The target is a DUF3052 domain-containing protein from Cyclobacterium. Its binding site spans strands and loops rich in lysine and arginine, along with a largely hydrophobic helical stretch near the C-terminus.

Target sequence: MHGMDAVFKKLNFKSQENVLVVAAPESFRAPMEAMEAHTRVYEQPEEGEKIEFALIFGKTKADMETHARAVLPHLENDAVFWIAYPKKSSKNYRADYDRDNGWELLGEWRMEPVRQVAIDQDWSALRFRKVETIPKLTRKFGLLTEKPKS

The starting binder is a 70-residue minibinder: QEVPKFTAEEIALAEEVYEKTQTDGEFLYAMYILGVSKEFLDKLRIAYAFMLKSDDKDDLIEFVKKNLEQ

Structure prediction before any mutation:
């Protein structure tokens, strides 16, 4: 009970005073409850508040885009921003988008995926950052949008 | 191209650096700056490419850990 939740550690939670989690599935409630000892967890953007850490769950591309449109305008510069999407191996969800496809909205906002993590057996998450905040030297080492060569 | 394998020592270092970084690019760059061997860095880049091809998405570090040498 005293330790920081393992999934939030993977999501680069450090000392943020507020954590937004949008559309969390029931399977994510225990991680959210565990974090209440360390930070304020909330589930909807609040008027006048900038967002320093956000995790959106999107069962479908349309759900993901709806939630992202509500969050993107209010992100602090270089906020920690993750989008969780169903794994292709999930037995509980079938998504119409995946790691490589369906991120056109994020591209419109000039955001690129920079890290992928597994949340659980049903969900993976991608971290997005504005292109201008990604250090140029680190781009050549691990940009997720680069295709591997055969 | 074969799935790369890593020694326990390589995995321990990779875990430490991965935990201190926020993006996969930052992780690979930090390993480069630390001066790890070319062979180790090449293996990490190959592992990253394999992870990007996978439909069941592990973290990069979990993929590396699953590929322990003997």
């Amino acid at each position: 009970m005293h330790g920081m939740d393992a999934v939030f550690k993977k999501l680069n939670f450090k000392s943020q005073e507020n954590v937004l989690v949008v559309a969390a599935p029931e399977s994510f409630r225990a991680p959210m409850e565990a974090m209440e000892a360390h930070t304020r967890v909330y589930e909807q953007p609040e008027e006048g508040e900038k967002i320093e850490f956000a995790l959106i769950f999107g069962k479908t591309k349309a759900d993901m885009e709806t939630h992202a449109r509500a969050v993107l305008p209010h992100l602090e510069n270089d906020a920690v921003f993750w989008i969780a999407y169903p794994k292709k191996s999930s037995k509980n969800y079938r998504a119409d988008y995946d790691r490589d496809n369906g991120w056109e909205l994020l591209g419109e906002w000039r955001m690129e995926p920079v890290r992928q993590v597994a949340i659980d057996q049903d969900w993976s998450a991608l971290r997005f950052r504005k292109v201008e905040t990604i250090p140029k030297l680190t781009r050549k080492f691990g940009l997720l949008t680069e295709k591997p060569k055969s | 191209q074969e799935v790369p394998k890593f020694t326990a020592e390589e995995i321990a270092l990779a875990e430490e650096v991965y935990e201190k970084t926020q993006t996969d690019g930052e992780f690979l760059y930090a390993m480069y700056i630390l001066g790890v061997s070319k062979e180790f860095l090449d293996k990490l880049r190959i592992a990253y490419a394999f992870m990007l091809k996978s439909d069941d998405k592990d973290d990069l570090i979990e993929f590396v850990k699953k590929n322990l040498e003997q």

All structures and binding effects described here come from computation, and none from experiment. Each mutant is built on the best binder so far, called the reference, and compared with it.

## Mutant 1

Q: What does Y18→R + A49→K do to the starting binder?

A: It ranks about level, so neither mutation is kept. In helix 1, Y18 rests against target R115, whereas the arginine hydrogen-bonds to the backbone of target V114. Position 49, in helix 3, only grazes the target as alanine and has no steady contact as lysine. The binder also sits differently, which complicates the comparison.

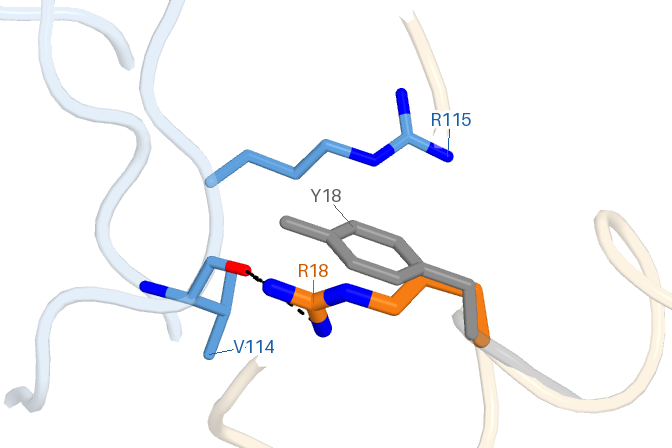
Y18→R near target V114 and R115, with the old binder laid onto the new pose; close-ups show the old side chain gray, the new one orange and target residues blue. These views use one predicted model apiece and draw its polar contacts as dashes; the text goes by what most predictions agree on, which may be fewer bonds.

## Mutant 2

Q: How does D24→W fare?

A: Predicted affinity decreases, and no reliable pose emerges. D24, in helix 2, pairs its backbone with target V114 and forms a salt bridge with target R115. Tryptophan removes the charge and adds bulk, and either could explain the loss.

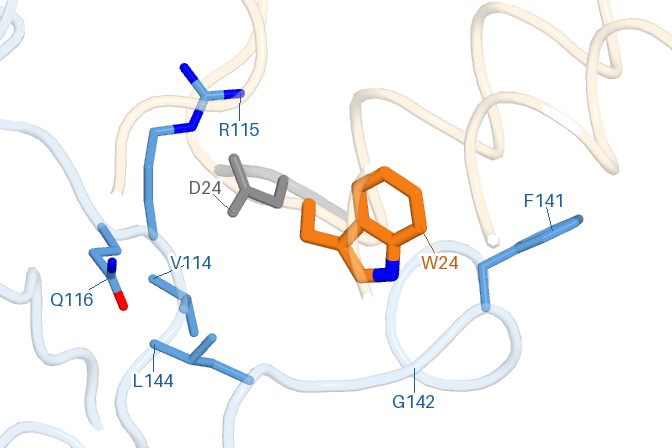
D24→W with target V114, R115 and Q116.

## Mutant 3

Q: What follows from Q22→D + S54→W, both in loops?

A: The rank hardly moves. Q22 hydrogen-bonds to target R127, while the aspartate forms salt bridges with both R127 and target K14. W54, like the serine, only brushes target R99. Binder Y48 and L52 lose contacts with target G142 and L144, possibly offsetting the new bridges.

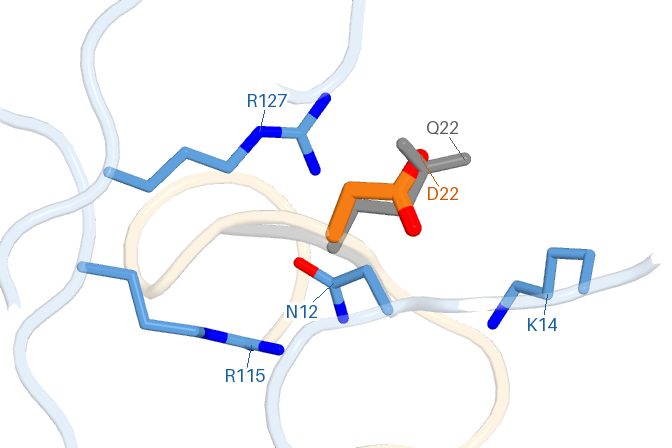
Q22→D with target N12, K14 and R127.

## Mutant 4

Q: Where does Y18→K + D56→N rank?

A: Lower than the reference, with an uncertain pose. Y18 lies against target R115, and loop residue D56 hydrogen-bonds to target S89. The pair makes the binder more positive beside a basic surface, a plausible penalty, though the two effects cannot be separated here.

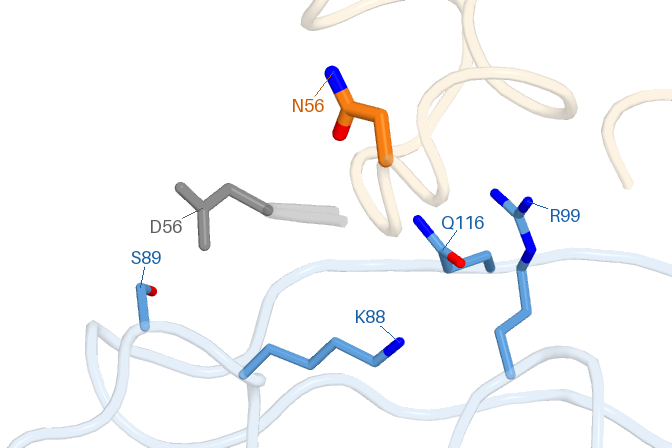
D56→N near target K88 and S89, with the mutant laid onto the earlier pose.

## Mutant 5

Q: What is the effect of D59→Y?

A: The mutant scores below the reference and cannot be placed with confidence. Loop residue D59 forms a salt bridge with target K10 and touches target V117. A neutral aromatic ring cannot supply that charge pairing.

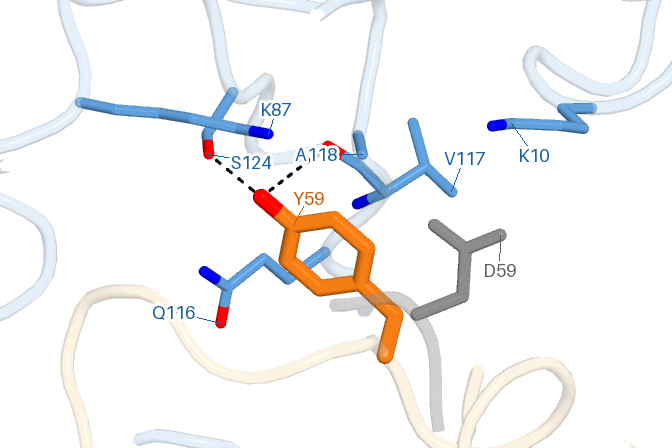
D59→Y with target K10, V117 and A118.

## Mutant 6

Q: What happens with M51→Y in helix 3?

A: Predicted affinity increases sharply, and this becomes the reference. Both methionine and tyrosine hydrogen-bond to target R99 through their backbone, so the contacts do not explain the gain. The stiffer ring may help seat the helix, but that is conjecture.

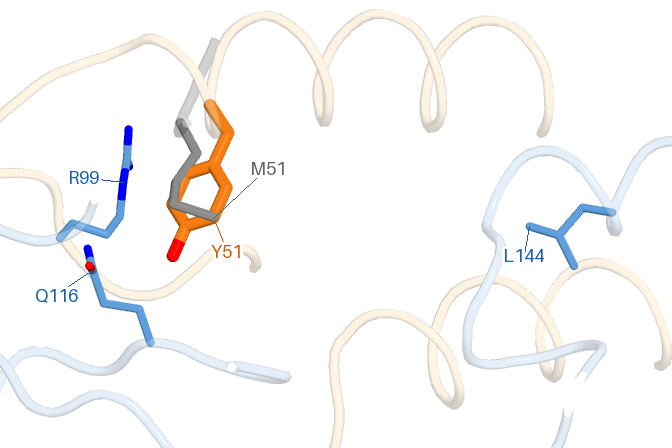
M51→Y with target R99, Q116 and L144.

## Mutant 7

Q: How does D59→L compare with the Y51 reference?

A: It scores far below. Leucine still touches target K10 and V117, but loses the salt bridge to K10 and a hydrogen bond to the backbone of target A118. Binder D55 also loses its bridge to target K88. With tyrosine also ranking lower here, the acidic group seems to matter more than packing.

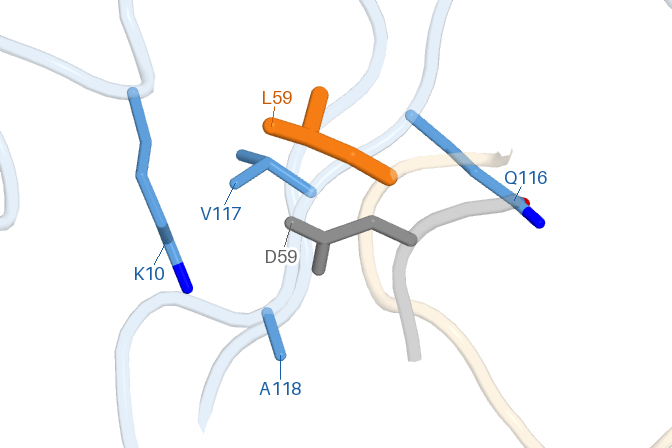
D59→L with target K10, V117 and A118.

## Mutant 8

Q: What comes of Q22→Y + R45→N?

A: Predicted affinity decreases steeply, leaving no dependable pose. In the reference, Q22 touches target N12 and hydrogen-bonds to target R127, while R45 in helix 3 leans on target F141. A ring may fit poorly in the polar spot at 22, but neither mutation is tested alone.

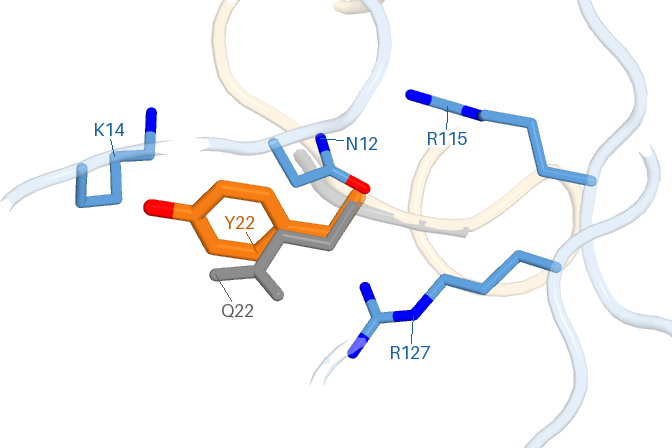
Q22→Y with target N12, K14 and R127.

## Mutant 9

Q: How does G25→S + D55→E turn out?

A: It ranks lower. In helix 2, the serine meets target T138, which glycine scarcely reaches. In the loop, glutamate gives up the salt bridge that D55 makes with target K88 and finds no steady partner. The lost bridge is a plausible cause, though crowding by serine is also possible.

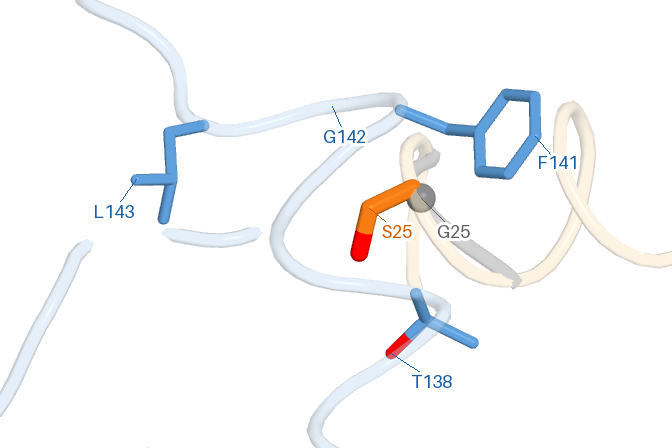
G25→S with target T138 and F141.

## Mutant 10

Q: What does D56→N do on its own?

A: Predicted affinity is essentially unchanged, and D56 stays. The loop trades partners: aspartate bonds to the backbone of target K88 and S89, while asparagine uses its own backbone to bond to target R99 and Q116. This casts suspicion on Y18→K in mutant 4, although the reference has since changed.

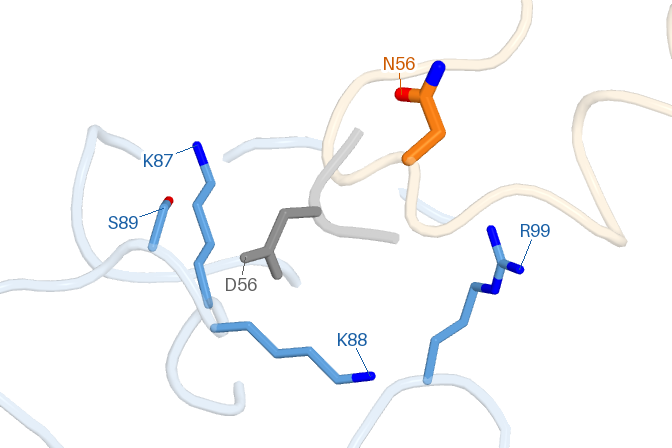
D56→N with target K88, S89 and R99.

## Mutant 11

Q: Where does L28→M, in helix 2, place the binder?

A: About even with the reference. Both side chains lie against target F141, although binder R45 loses its contact with that ring. Either hydrophobic residue appears adequate, and leucine remains.

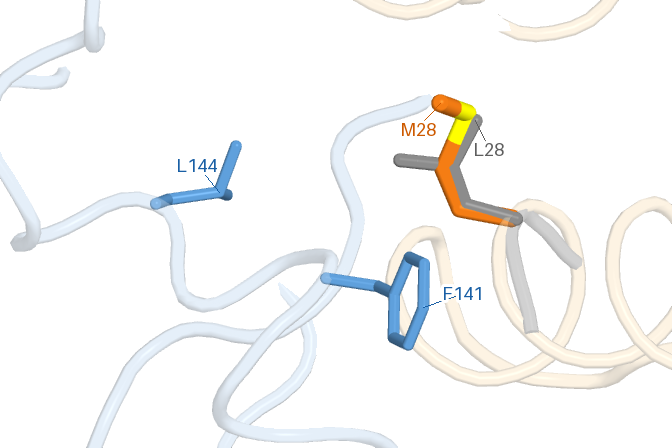
L28→M with target F141 and L144.

## Mutant 12

Q: What results from D24→Y?

A: The mutant ranks far lower, with no trustworthy pose. Like tryptophan, tyrosine puts a large neutral ring where aspartate pairs with target R115. It may also disturb the backbone bond to target V114.

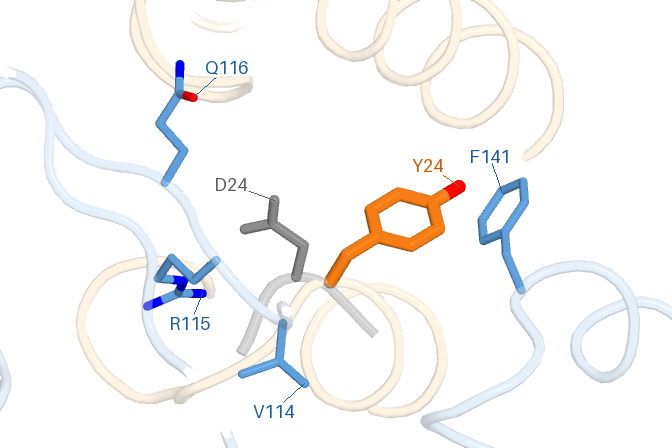
D24→Y near target V114 and R115, with the mutant laid onto the earlier pose.

## Mutant 13

Q: How does the loop mutation T23→D fare?

A: It scores above the reference and replaces it. Aspartate keeps threonine's contact with target V114 and its backbone hydrogen bond to target R115, then adds a salt bridge with target R129. That charge pairing probably drives the gain. A bridge also appears between binder E19 and target K9.

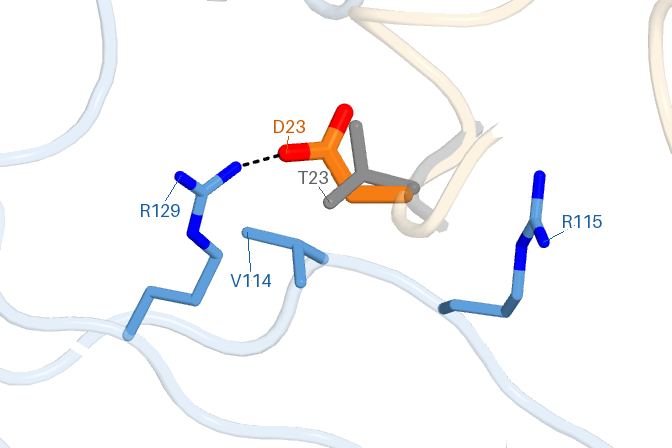
T23→D with target V114, R115 and R129.

## Mutant 14

Q: With Y51 and D23 in place, what does R45→S do?

A: The rank is much the same. Arginine lies against target F141 and L144, while the short serine makes no lasting contact. The bridge from binder E19 to target K9 also disappears, suggesting that neither interaction contributes much.

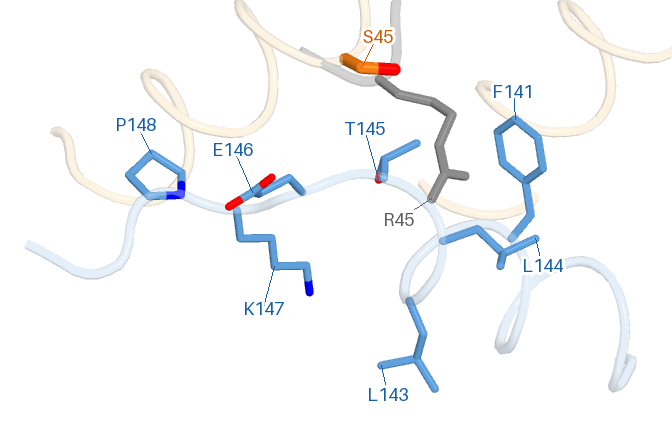
R45→S with target F141, L143 and L144.

## Mutant 15

Q: And R45→K?

A: It scores on a par with the reference. Lysine keeps the positive charge and reaches target F141, but not L144. The E19 bridge again drops out at no evident cost.

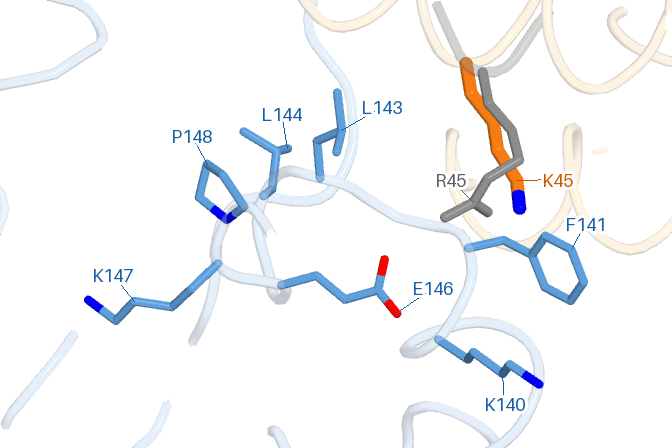
R45→K with target K140, F141 and L144.

## Mutant 16

Q: What about R45→M?

A: Predicted affinity holds steady. Methionine touches target F141 without carrying a charge. Position 45 thus seems to need neither charge nor length, which points toward Q22→Y in mutant 8, though asparagine at 45 remains untested alone. R45 stays.

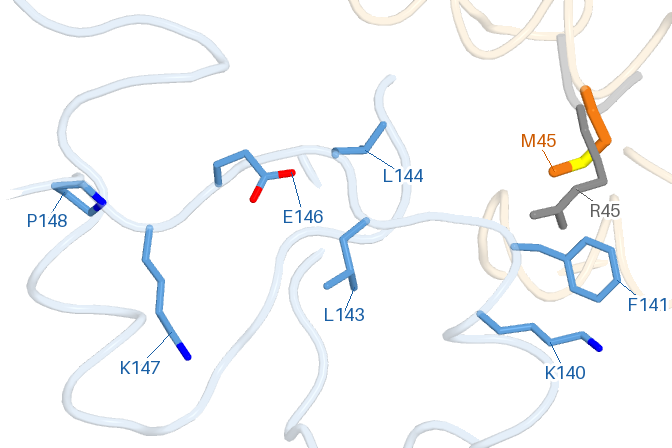
R45→M with target K140, F141 and L144.

## Mutant 17

Q: How does D42→E, in helix 3, compare?

A: It ranks alongside the reference and is not kept. Neither acid contacts the target consistently, so an extra methylene has little to act on.

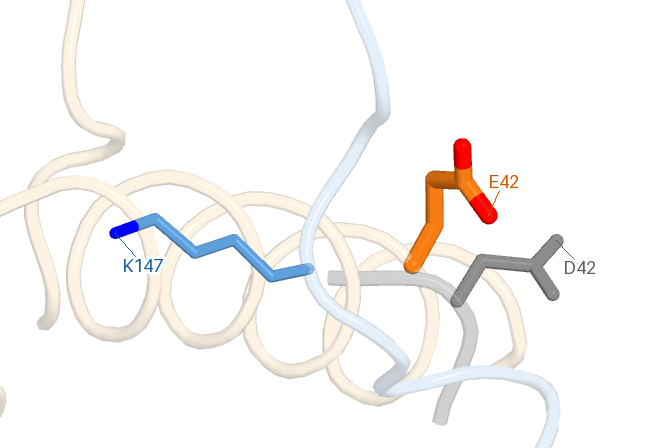
D42→E with target K147.

## Mutant 18

Q: What is the outcome of E19→D + K57→D?

A: Predicted affinity increases, and both mutations enter the reference. Loop residue K57 sits near the like charge of target R99. Aspartate removes that repulsion, touches target K87 and hydrogen-bonds to target S89, and its backbone bonds to target S124. In helix 1, D19 loses the bridge to target K9. The contacts favor position 57 as the explanation, but no mutant isolates it.

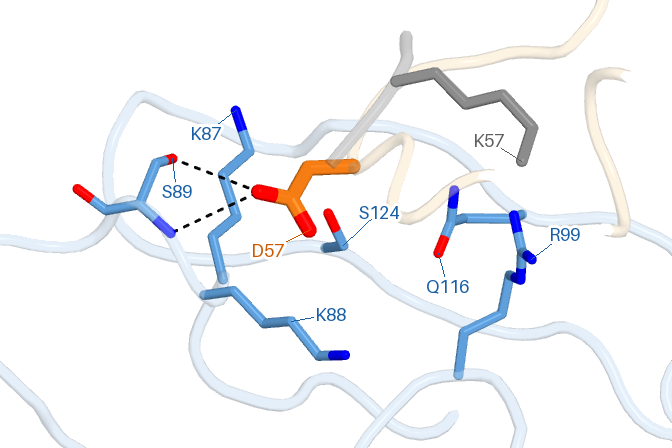
K57→D with target K87, S89, R99 and S124.

## Mutant 19

Q: What happens with D23→E?

A: The mutant ranks lower, so D23 stays. Glutamate retains the salt bridge with target R129, but binder L28 leaves target F141, and binder Y29 slides from target L137 and T138 to K136. The longer side chain may preserve its bridge at the expense of helix 2 packing.

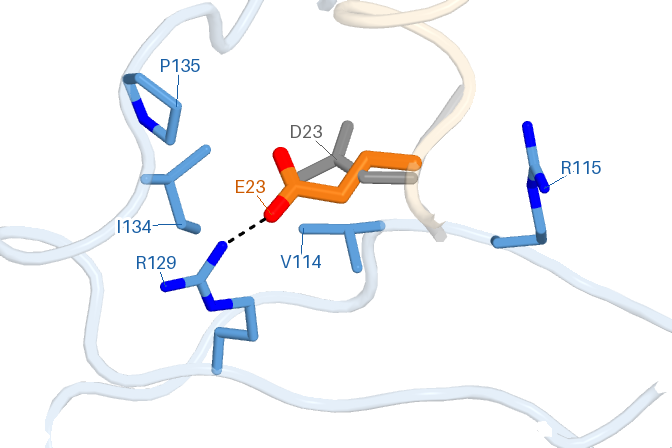
D23→E with target V114, R115 and R129.

## The resulting binder

Mutant 18 is the best overall, carrying E19→D + T23→D + M51→Y + K57→D. It ranks far higher than the starting binder, and its interface is modelled with confidence.

Final sequence: QEVPKFTAEEIALAEEVYDKTQDDGEFLYAMYILGVSKEFLDKLRIAYAFYLKSDDDDDLIEFVKKNLEQ

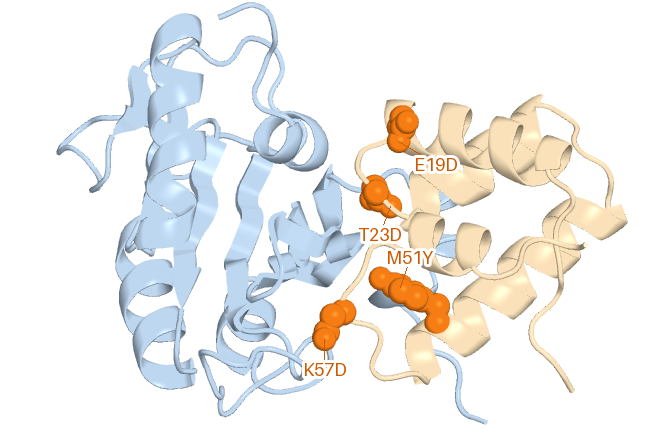
The whole final complex, with the target pale blue, the binder pale orange and side chains that differ from the start as orange spheres.

## What the target wants

The predictions favor short acidic side chains facing the target's basic residues: binder D23 with R129, D24 with R115, D55 with K88 and D59 with K10. They also favor aspartate over lysine at binder position 57, beside target K87 and S89, although that change comes paired with another.

Around these charges, binder Y18 and T21 hold target R115, and the polar Q22 meets target R127. Binder L28, Y29 and Y32 cover target F141, while binder Y48 and L52 lie against target L143, a patch suited to hydrophobic and aromatic side chains. Tyrosine at 51 gives the largest predicted gain. In the final model it hydrogen-bonds to target Q116, but that bond is absent when the gain first appears. Binder positions 42, 45 and 56 tolerate the single mutations tried.

The predictions argue against aromatic rings at 24, aromatic or hydrophobic replacements at 59, and lengthening aspartate to glutamate at 23. With less certainty, they also disfavor glutamate at 55, a ring at 22 and lysine at 18 or 57.